Interface mutations in a minibinder against a pyridoxamine 5'-phosphate oxidase family protein

A histidine stands out in the target site, lying where a helix gives way to a loop, beside a patch of aromatic and leucine side chains. The target is a pyridoxamine 5'-phosphate oxidase family protein from Micrococcales, and the binder is a helical protein of 65 residues. All structures and binding effects described here are predicted by computation, not measured in a laboratory.

Target sequence: MTTRSNDHAVADRAAKIIRGAGYLSLATATPEEGPWAAQLQYAWFTNPFRLVVGSAVASRHFRDIATTGLAAATISTLPGTPHGLDGLQLRGPCWPLTGPELEATAPPFYAQMFPDAADAQAHALPLEELDGPGPQRLLACQPSEVWILDLDRWERDGVSARRALNIASIEDALGEVSADV

Starting binder sequence: MNLSDEELMELLDFFEEEYADSDEVGSFFAYNGAKNGKKALANGDYDEAAKIAEEILDYYLSTRR

Predicted starting complex, target first:
Amino acid sequence: MTTRSNDHAVADRAAKIIRGAGYLSLATATPEEGPWAAQLQYAWFTNPFRLVVGSAVASRHFRDIATTGLAAATISTLPGTPHGLDGLQLRGPCWPLTGPELEATAPPFYAQMFPDAADAQAHALPLEELDGPGPQRLLACQPSEVWILDLDRWERDGVSARRALNIASIEDALGEVSADV
Amino acid sequence: MNLSDEELMELLDFFEEEYADSDEVGSFFAYNGAKNGKKALANGDYDEAAKIAEEILDYYLSTRR
């Protein structure tokens, strides 16, 4: 097994998890209030790799992100591996989408959430509800670190370890889906 | 669905309030739907509003004991 072949296979596994899970567990925190966790549906995009979720401005995770600009998350699938759940651990910058960035992201976000166009139209909010004084937001998370279970190491040595993934490799495995379009 | 326009509006109002500040799984889309269903009903599109209300109702009931 070559390092290049192994990296490609692991990136393919990560892409499969991202495409298939549909939900993430978001971890946020502030120094004052400590940690918080929320379960959210997400869309994913490439160029750059981003996860996007809808969120009430009043939610705890929104307030935490507004304070710190950071979040961590897990994305898990079932069935996973013969040894339990498979999944990703990730962290990075997280921020509310506004203005032109929101305008570019909202239509494909709803299209990914609702493959039937009539359903997407029925659930899409006007942009004014998602910006300015509006009570809802789309939050973008652009992971700077992504980790996955090292199955080869576990099978070979019995060591439960995570390995870091190259973000560009994940993007290549996901193909071209862009929030900027 | 066998609700009057007034009853359907009341149901959609209830869902809008229920999910406005909720961080439950799916609450963002339930809120989105309730807002749009109310607009549809106000524009005379009962069938669209009722479809939306039924989807939210199904979600609502699935999360109750």

Round 1 makes the mutation Y31I in binder helix 2, where the tyrosine rests against target L125 and Q136. The variant ranks lower than the start, which remains the running best. No reliable pose emerges, so the idea that isoleucine lacks the ring's reach is tentative.

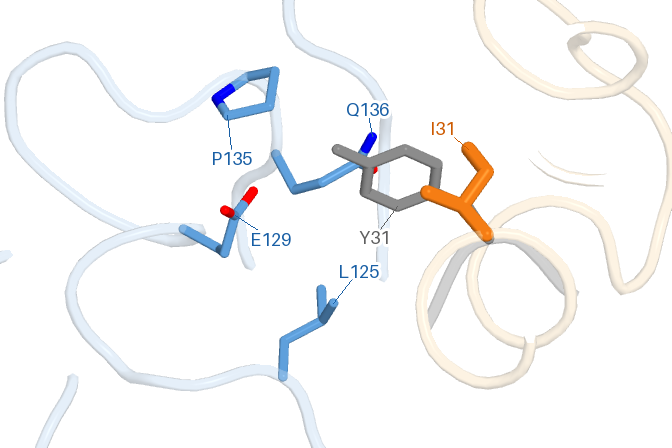
Y31I near target L125, E129, P135 and Q136, with the old side chain gray, the new one orange and target residues blue. The close-ups each come from a single predicted structure, whose polar contacts are dashed; the discussion ignores those that don't recur across predictions.

Round 2 introduces G33L at a helix 2 glycine that only grazes target H123. This design ranks higher and becomes the running best. The leucine lies against target A122 and H123, and binder F29 and N32 also engage H123, although binder K51 loses its salt bridge to target D119. Covering the histidine with nonpolar surface probably helps.

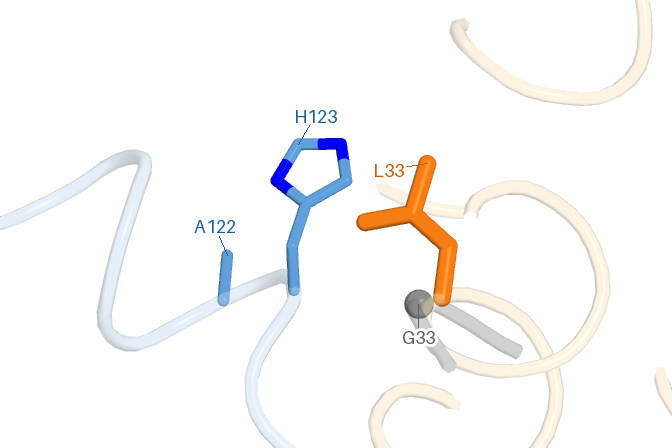
G33L beside target A122 and H123.

In round 3, G26N replaces a binder loop glycine with no persistent target contact. The ranking is essentially unchanged, and the mutation is not kept. The asparagine merely brushes target Y23 and Q41, apparently adding little, while binder N32 loses its hydrogen bond to target Y110.

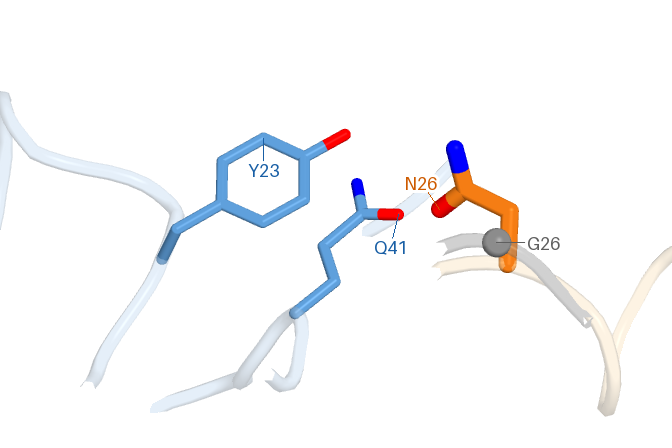
G26N beside target Y23 and Q41.

Round 4 pairs L33G, removing the leucine on target A122 and H123, with I52L in helix 3, where isoleucine has no lasting contact. The pair ranks far higher and is carried forward. L52 now lies against H123, and binder Y19 and A20 gain contacts with target Q136 and P135, respectively. Only I52L separates this design from the start, suggesting that leucine's shape reaches the histidine where isoleucine's does not.

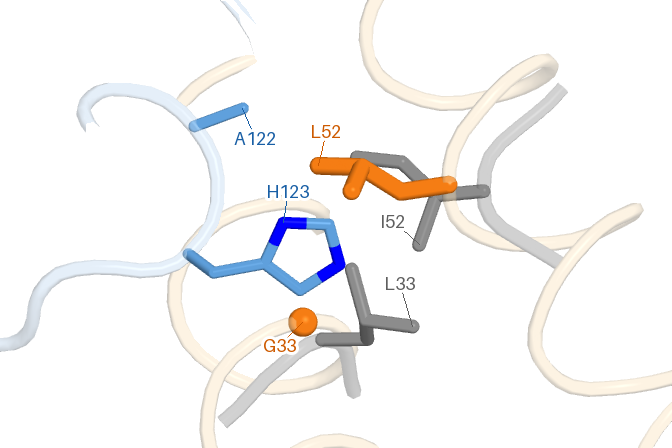
L33G and I52L with target A122 and H123.

Round 5 tests D23L in the binder loop, where aspartate lightly touches target S59 and H61. It ranks far lower than the running best. Leucine settles against S59, but packing is lost between binder N32 and target Y110 and between binder L52 and target H123. A nonpolar residue at this polar edge may shift the whole binder.

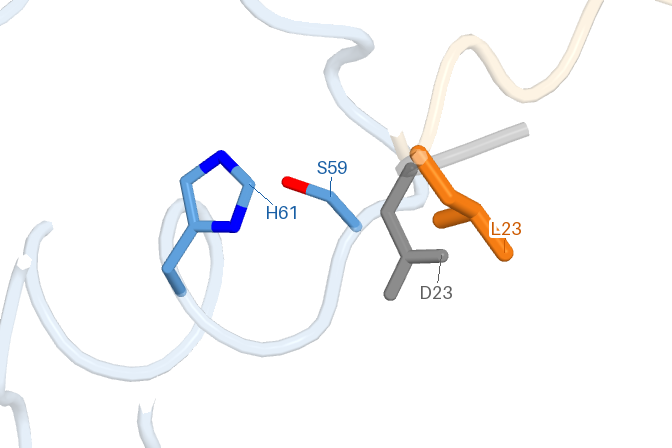
D23L near target S59 and H61.

Round 6 combines N32D and K35G in helix 2. The asparagine hydrogen-bonds to target Y110, the lysine forms a salt bridge with target E129, and both touch target L125. The result ranks far lower, and its placement on the target is uncertain. Burying a charge or loosening the helix with glycine could be responsible, but the effects cannot be separated.

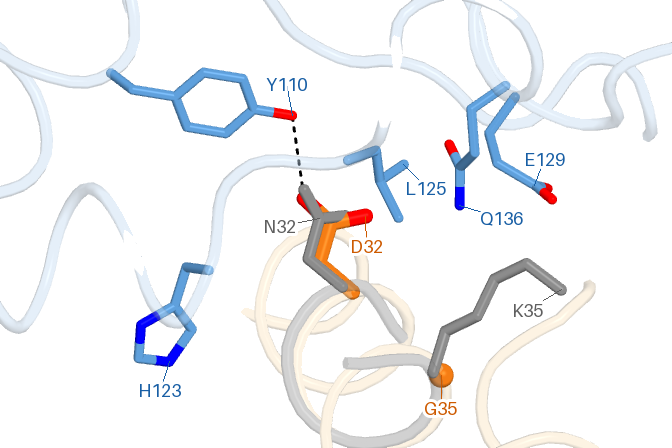
N32D and K35G among target Y110, H123, L125 and E129.

In round 7, L52Q and E55T alter two helix 3 partners of target H123, the leucine that leans on it and the glutamate that hydrogen-bonds to it. Together they rank far lower. Q52 bonds instead to the backbone of target A122, and T55 makes no stable contact. Releasing the histidine is the likely cost, though neither mutation is isolated.

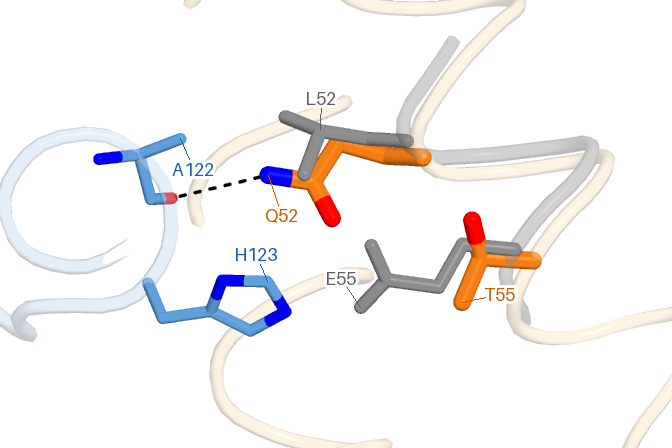
L52Q and E55T with target A122 and H123.

Round 8 adds a methyl group through G33A, at the binder glycine that skims target H123. The design ranks lower. Alanine itself hardly touches H123, while binder L52 loses its hold there. Leucine at position 33 supplies its own packing in round 2, whereas alanine may disturb L52 without replacing it.

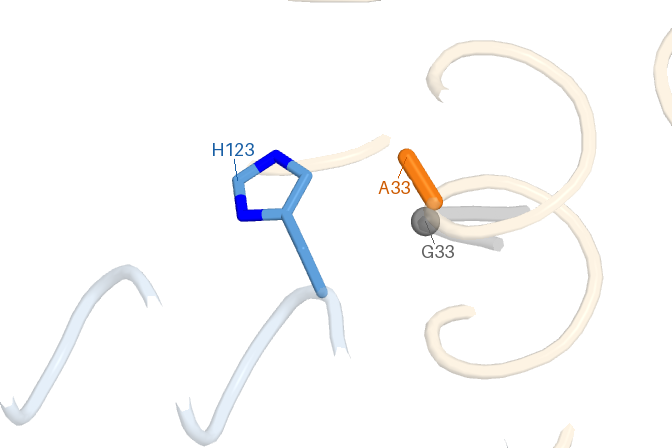
G33A next to target H123.

Round 9 makes Y19F in helix 1, where the binder backbone hydrogen-bonds to target Q136. The variant ranks about level with the running best, which keeps its tyrosine. Phenylalanine preserves the bond, as expected for an interaction that does not use the side-chain hydroxyl.

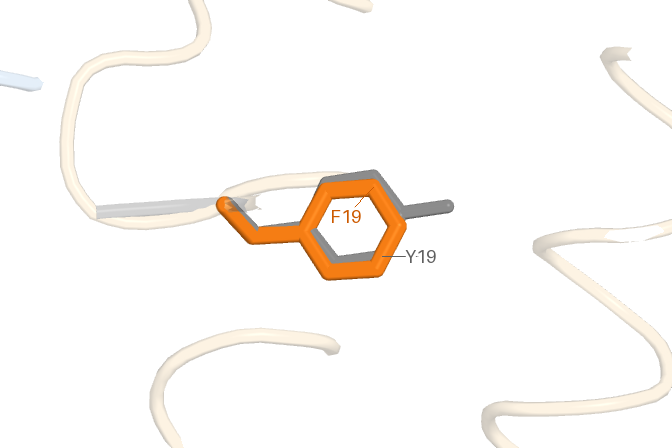
Y19F, with no target residue close enough to be drawn.

Round 10 changes adjacent helix 2 rings with F28Y and F29V. F28 nestles among target G54, F109, Y110, L130, Q136 and L138, while F29 meets target F109, Y110, M113 and F114. This combination ranks far lower. Y28 hydrogen-bonds to Y110 but leaves L130, and V29 retains only F114. A hydroxyl in a largely nonpolar pocket, the smaller valine, or both may explain the drop.

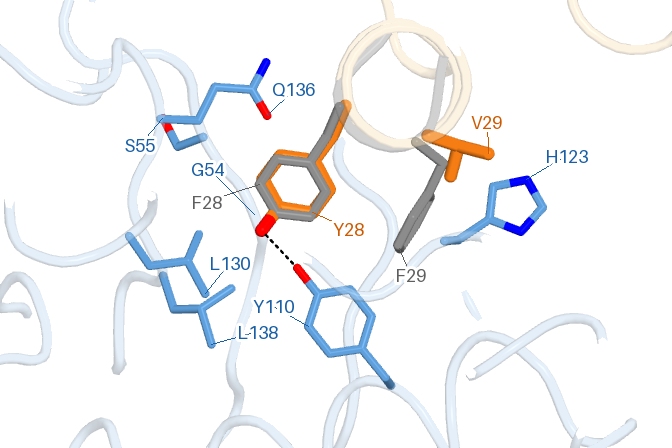
F28Y and F29V among target G54, Y110, L130, Q136 and L138.

In round 11, K35S shortens the helix 2 lysine that lies along target L125 and pairs with target E129. The mutant ranks higher and takes over as the running best. Serine scarcely touches either residue, but binder K39, one turn along the helix, now forms the salt bridge with E129. That lysine may be the better-placed partner.

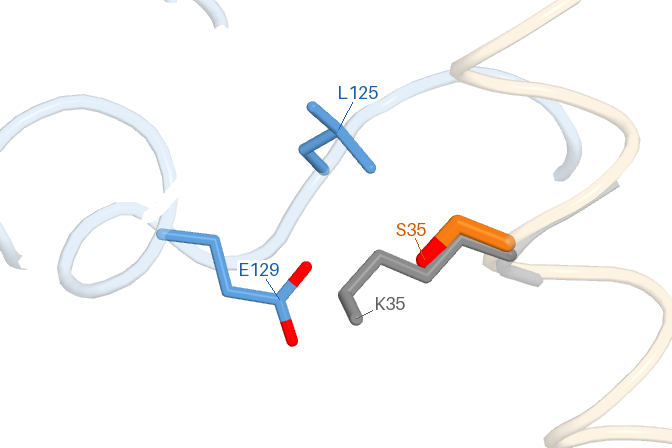
K35S beside target L125 and E129.

Round 12 applies L52D to the helix 3 leucine resting on target H123. A far lower ranking follows. Aspartate holds no consistent target contact, presumably because a short, charged side chain cannot cover the ring as leucine does.

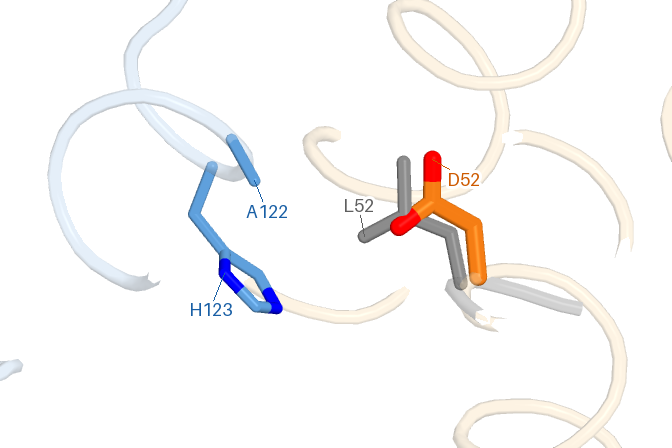
L52D near target A122 and H123.

Round 13 places G26K at the binder loop glycine, which has no regular target partner. The variant ranks lower. Lysine only grazes target Y23 and Q41, while binder Y19, A20 and D21 lose contacts with target Q136, P135 and A58, respectively. Since asparagine is tolerated here, lysine's length or charge may be what unsettles the neighboring segment.

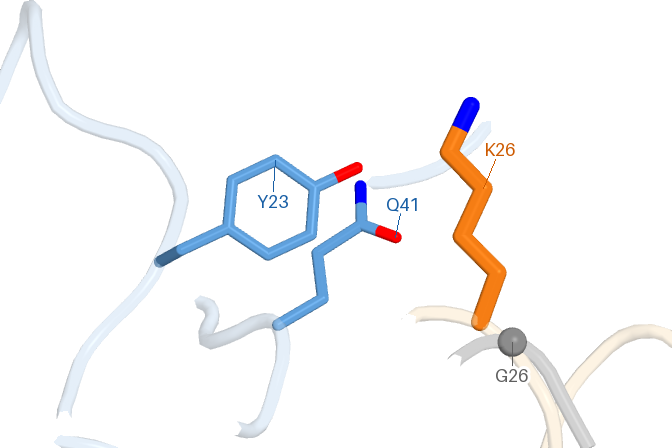
G26K near target Y23 and Q41.

Round 14 tests Y31L at the helix 2 tyrosine, which now spans target L125, P135 and Q136. It ranks far lower. Leucine keeps only Q136, and binder Y19 and A20 lose their backbone hydrogen bonds to that residue. Taken with Y31I, this suggests that the broad ring supports this side of the interface in a way that smaller aliphatic groups cannot.

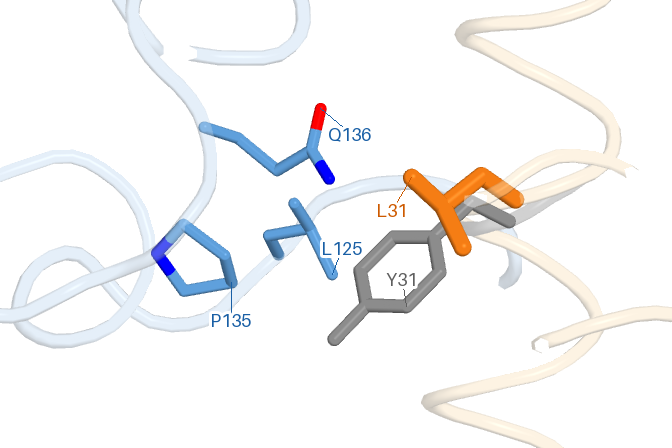
Y31L with target L125, P135 and Q136.

Round 15 joins Y19Q, at the helix 1 residue whose backbone bonds to target Q136, with F29Y, at the ring against target F109, Y110, M113 and F114. The double mutant ranks lower. Q19 loses the bond, and Y29 trades F109 and Y110 for target Q41. Either change could be responsible, as could the new proximity of two negative charges, binder E55 and target D119.

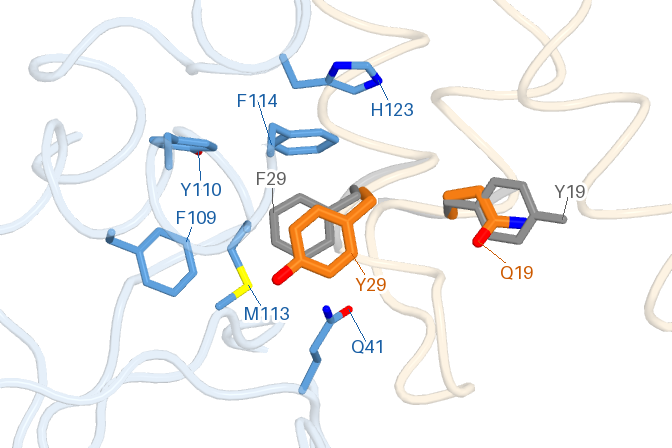
Y19Q and F29Y with target Q41, F109, Y110, M113 and F114.

In round 16, V25L enlarges a binder loop valine that sits against target Y23 and Q39. The ranking barely moves, and valine stays. Leucine keeps Y23 and exchanges Q39 for target L40, apparently an even trade.

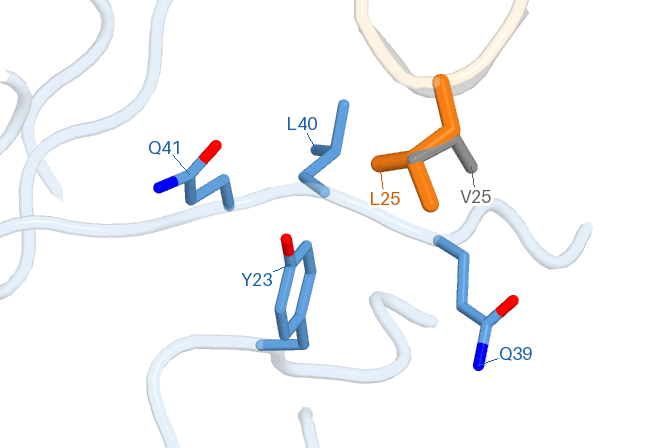
V25L near target Y23, Q39 and L40.

Round 17 combines V25I, at the same valine on target Y23 and Q39, with F29N, at the ring on target F109, Y110, M113 and F114. The design ranks about the same and is not adopted. Isoleucine retains valine's contacts, while N29 keeps F114 and hydrogen-bonds to target Q41. That bond may offset the lost packing, although compensation by I25 cannot be excluded.

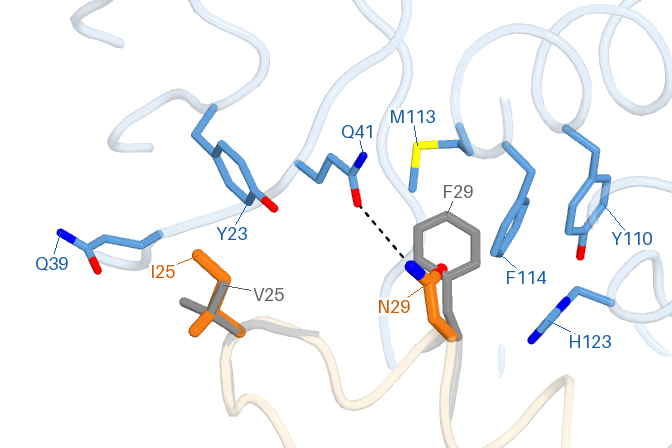
V25I and F29N with target Y23, Q39, Q41 and F114.

The best design overall is the one from round 11, carrying I52L and K35S. It ranks far higher than the start, and its interface is predicted with confidence.

Final binder sequence: MNLSDEELMELLDFFEEEYADSDEVGSFFAYNGASNGKKALANGDYDEAAKLAEEILDYYLSTRR

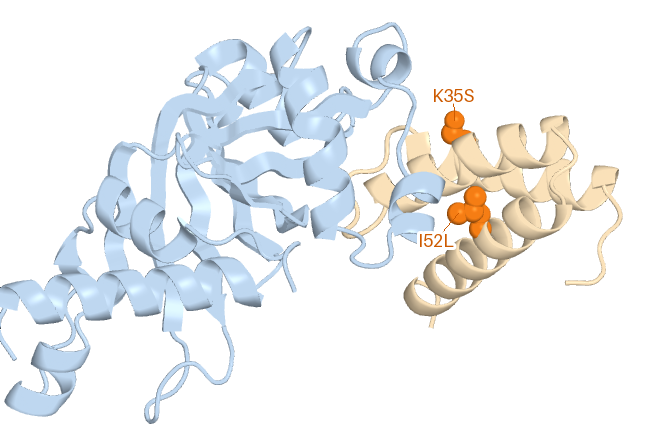
The whole final complex, with the target pale blue, the binder pale orange and the side chains changed by I52L and K35S as orange spheres.

The predictions favor a binder whose helix 2 carries most of the interface. Binder F28 fills the largely nonpolar pocket around target F109, Y110, L130 and L138, and the ring of binder Y31 spans target L125, P135 and Q136. The amides of binder N32 and N36 hydrogen-bond to target Y110 and the backbone around target H123. That histidine is best served by leucine at binder position 52, with glycine at 33 and a hydrogen-bonding glutamate at 55. Serine is preferred to lysine at binder position 35, leaving K39 to pair with target E129.

Elsewhere on the binder, position 19 accepts tyrosine or phenylalanine and position 25 accepts branched nonpolar residues. Position 29 suits phenylalanine, or asparagine at least when I25 is present. The predictions disfavor leucine or isoleucine at 31, aspartate at 52, alanine at 33 alongside L52, leucine at 23 and lysine at 26. Tyrosine at 28 or 29, aspartate at 32 and threonine at 55 also warrant caution, although each appears only in a lower-ranking pair of mutations.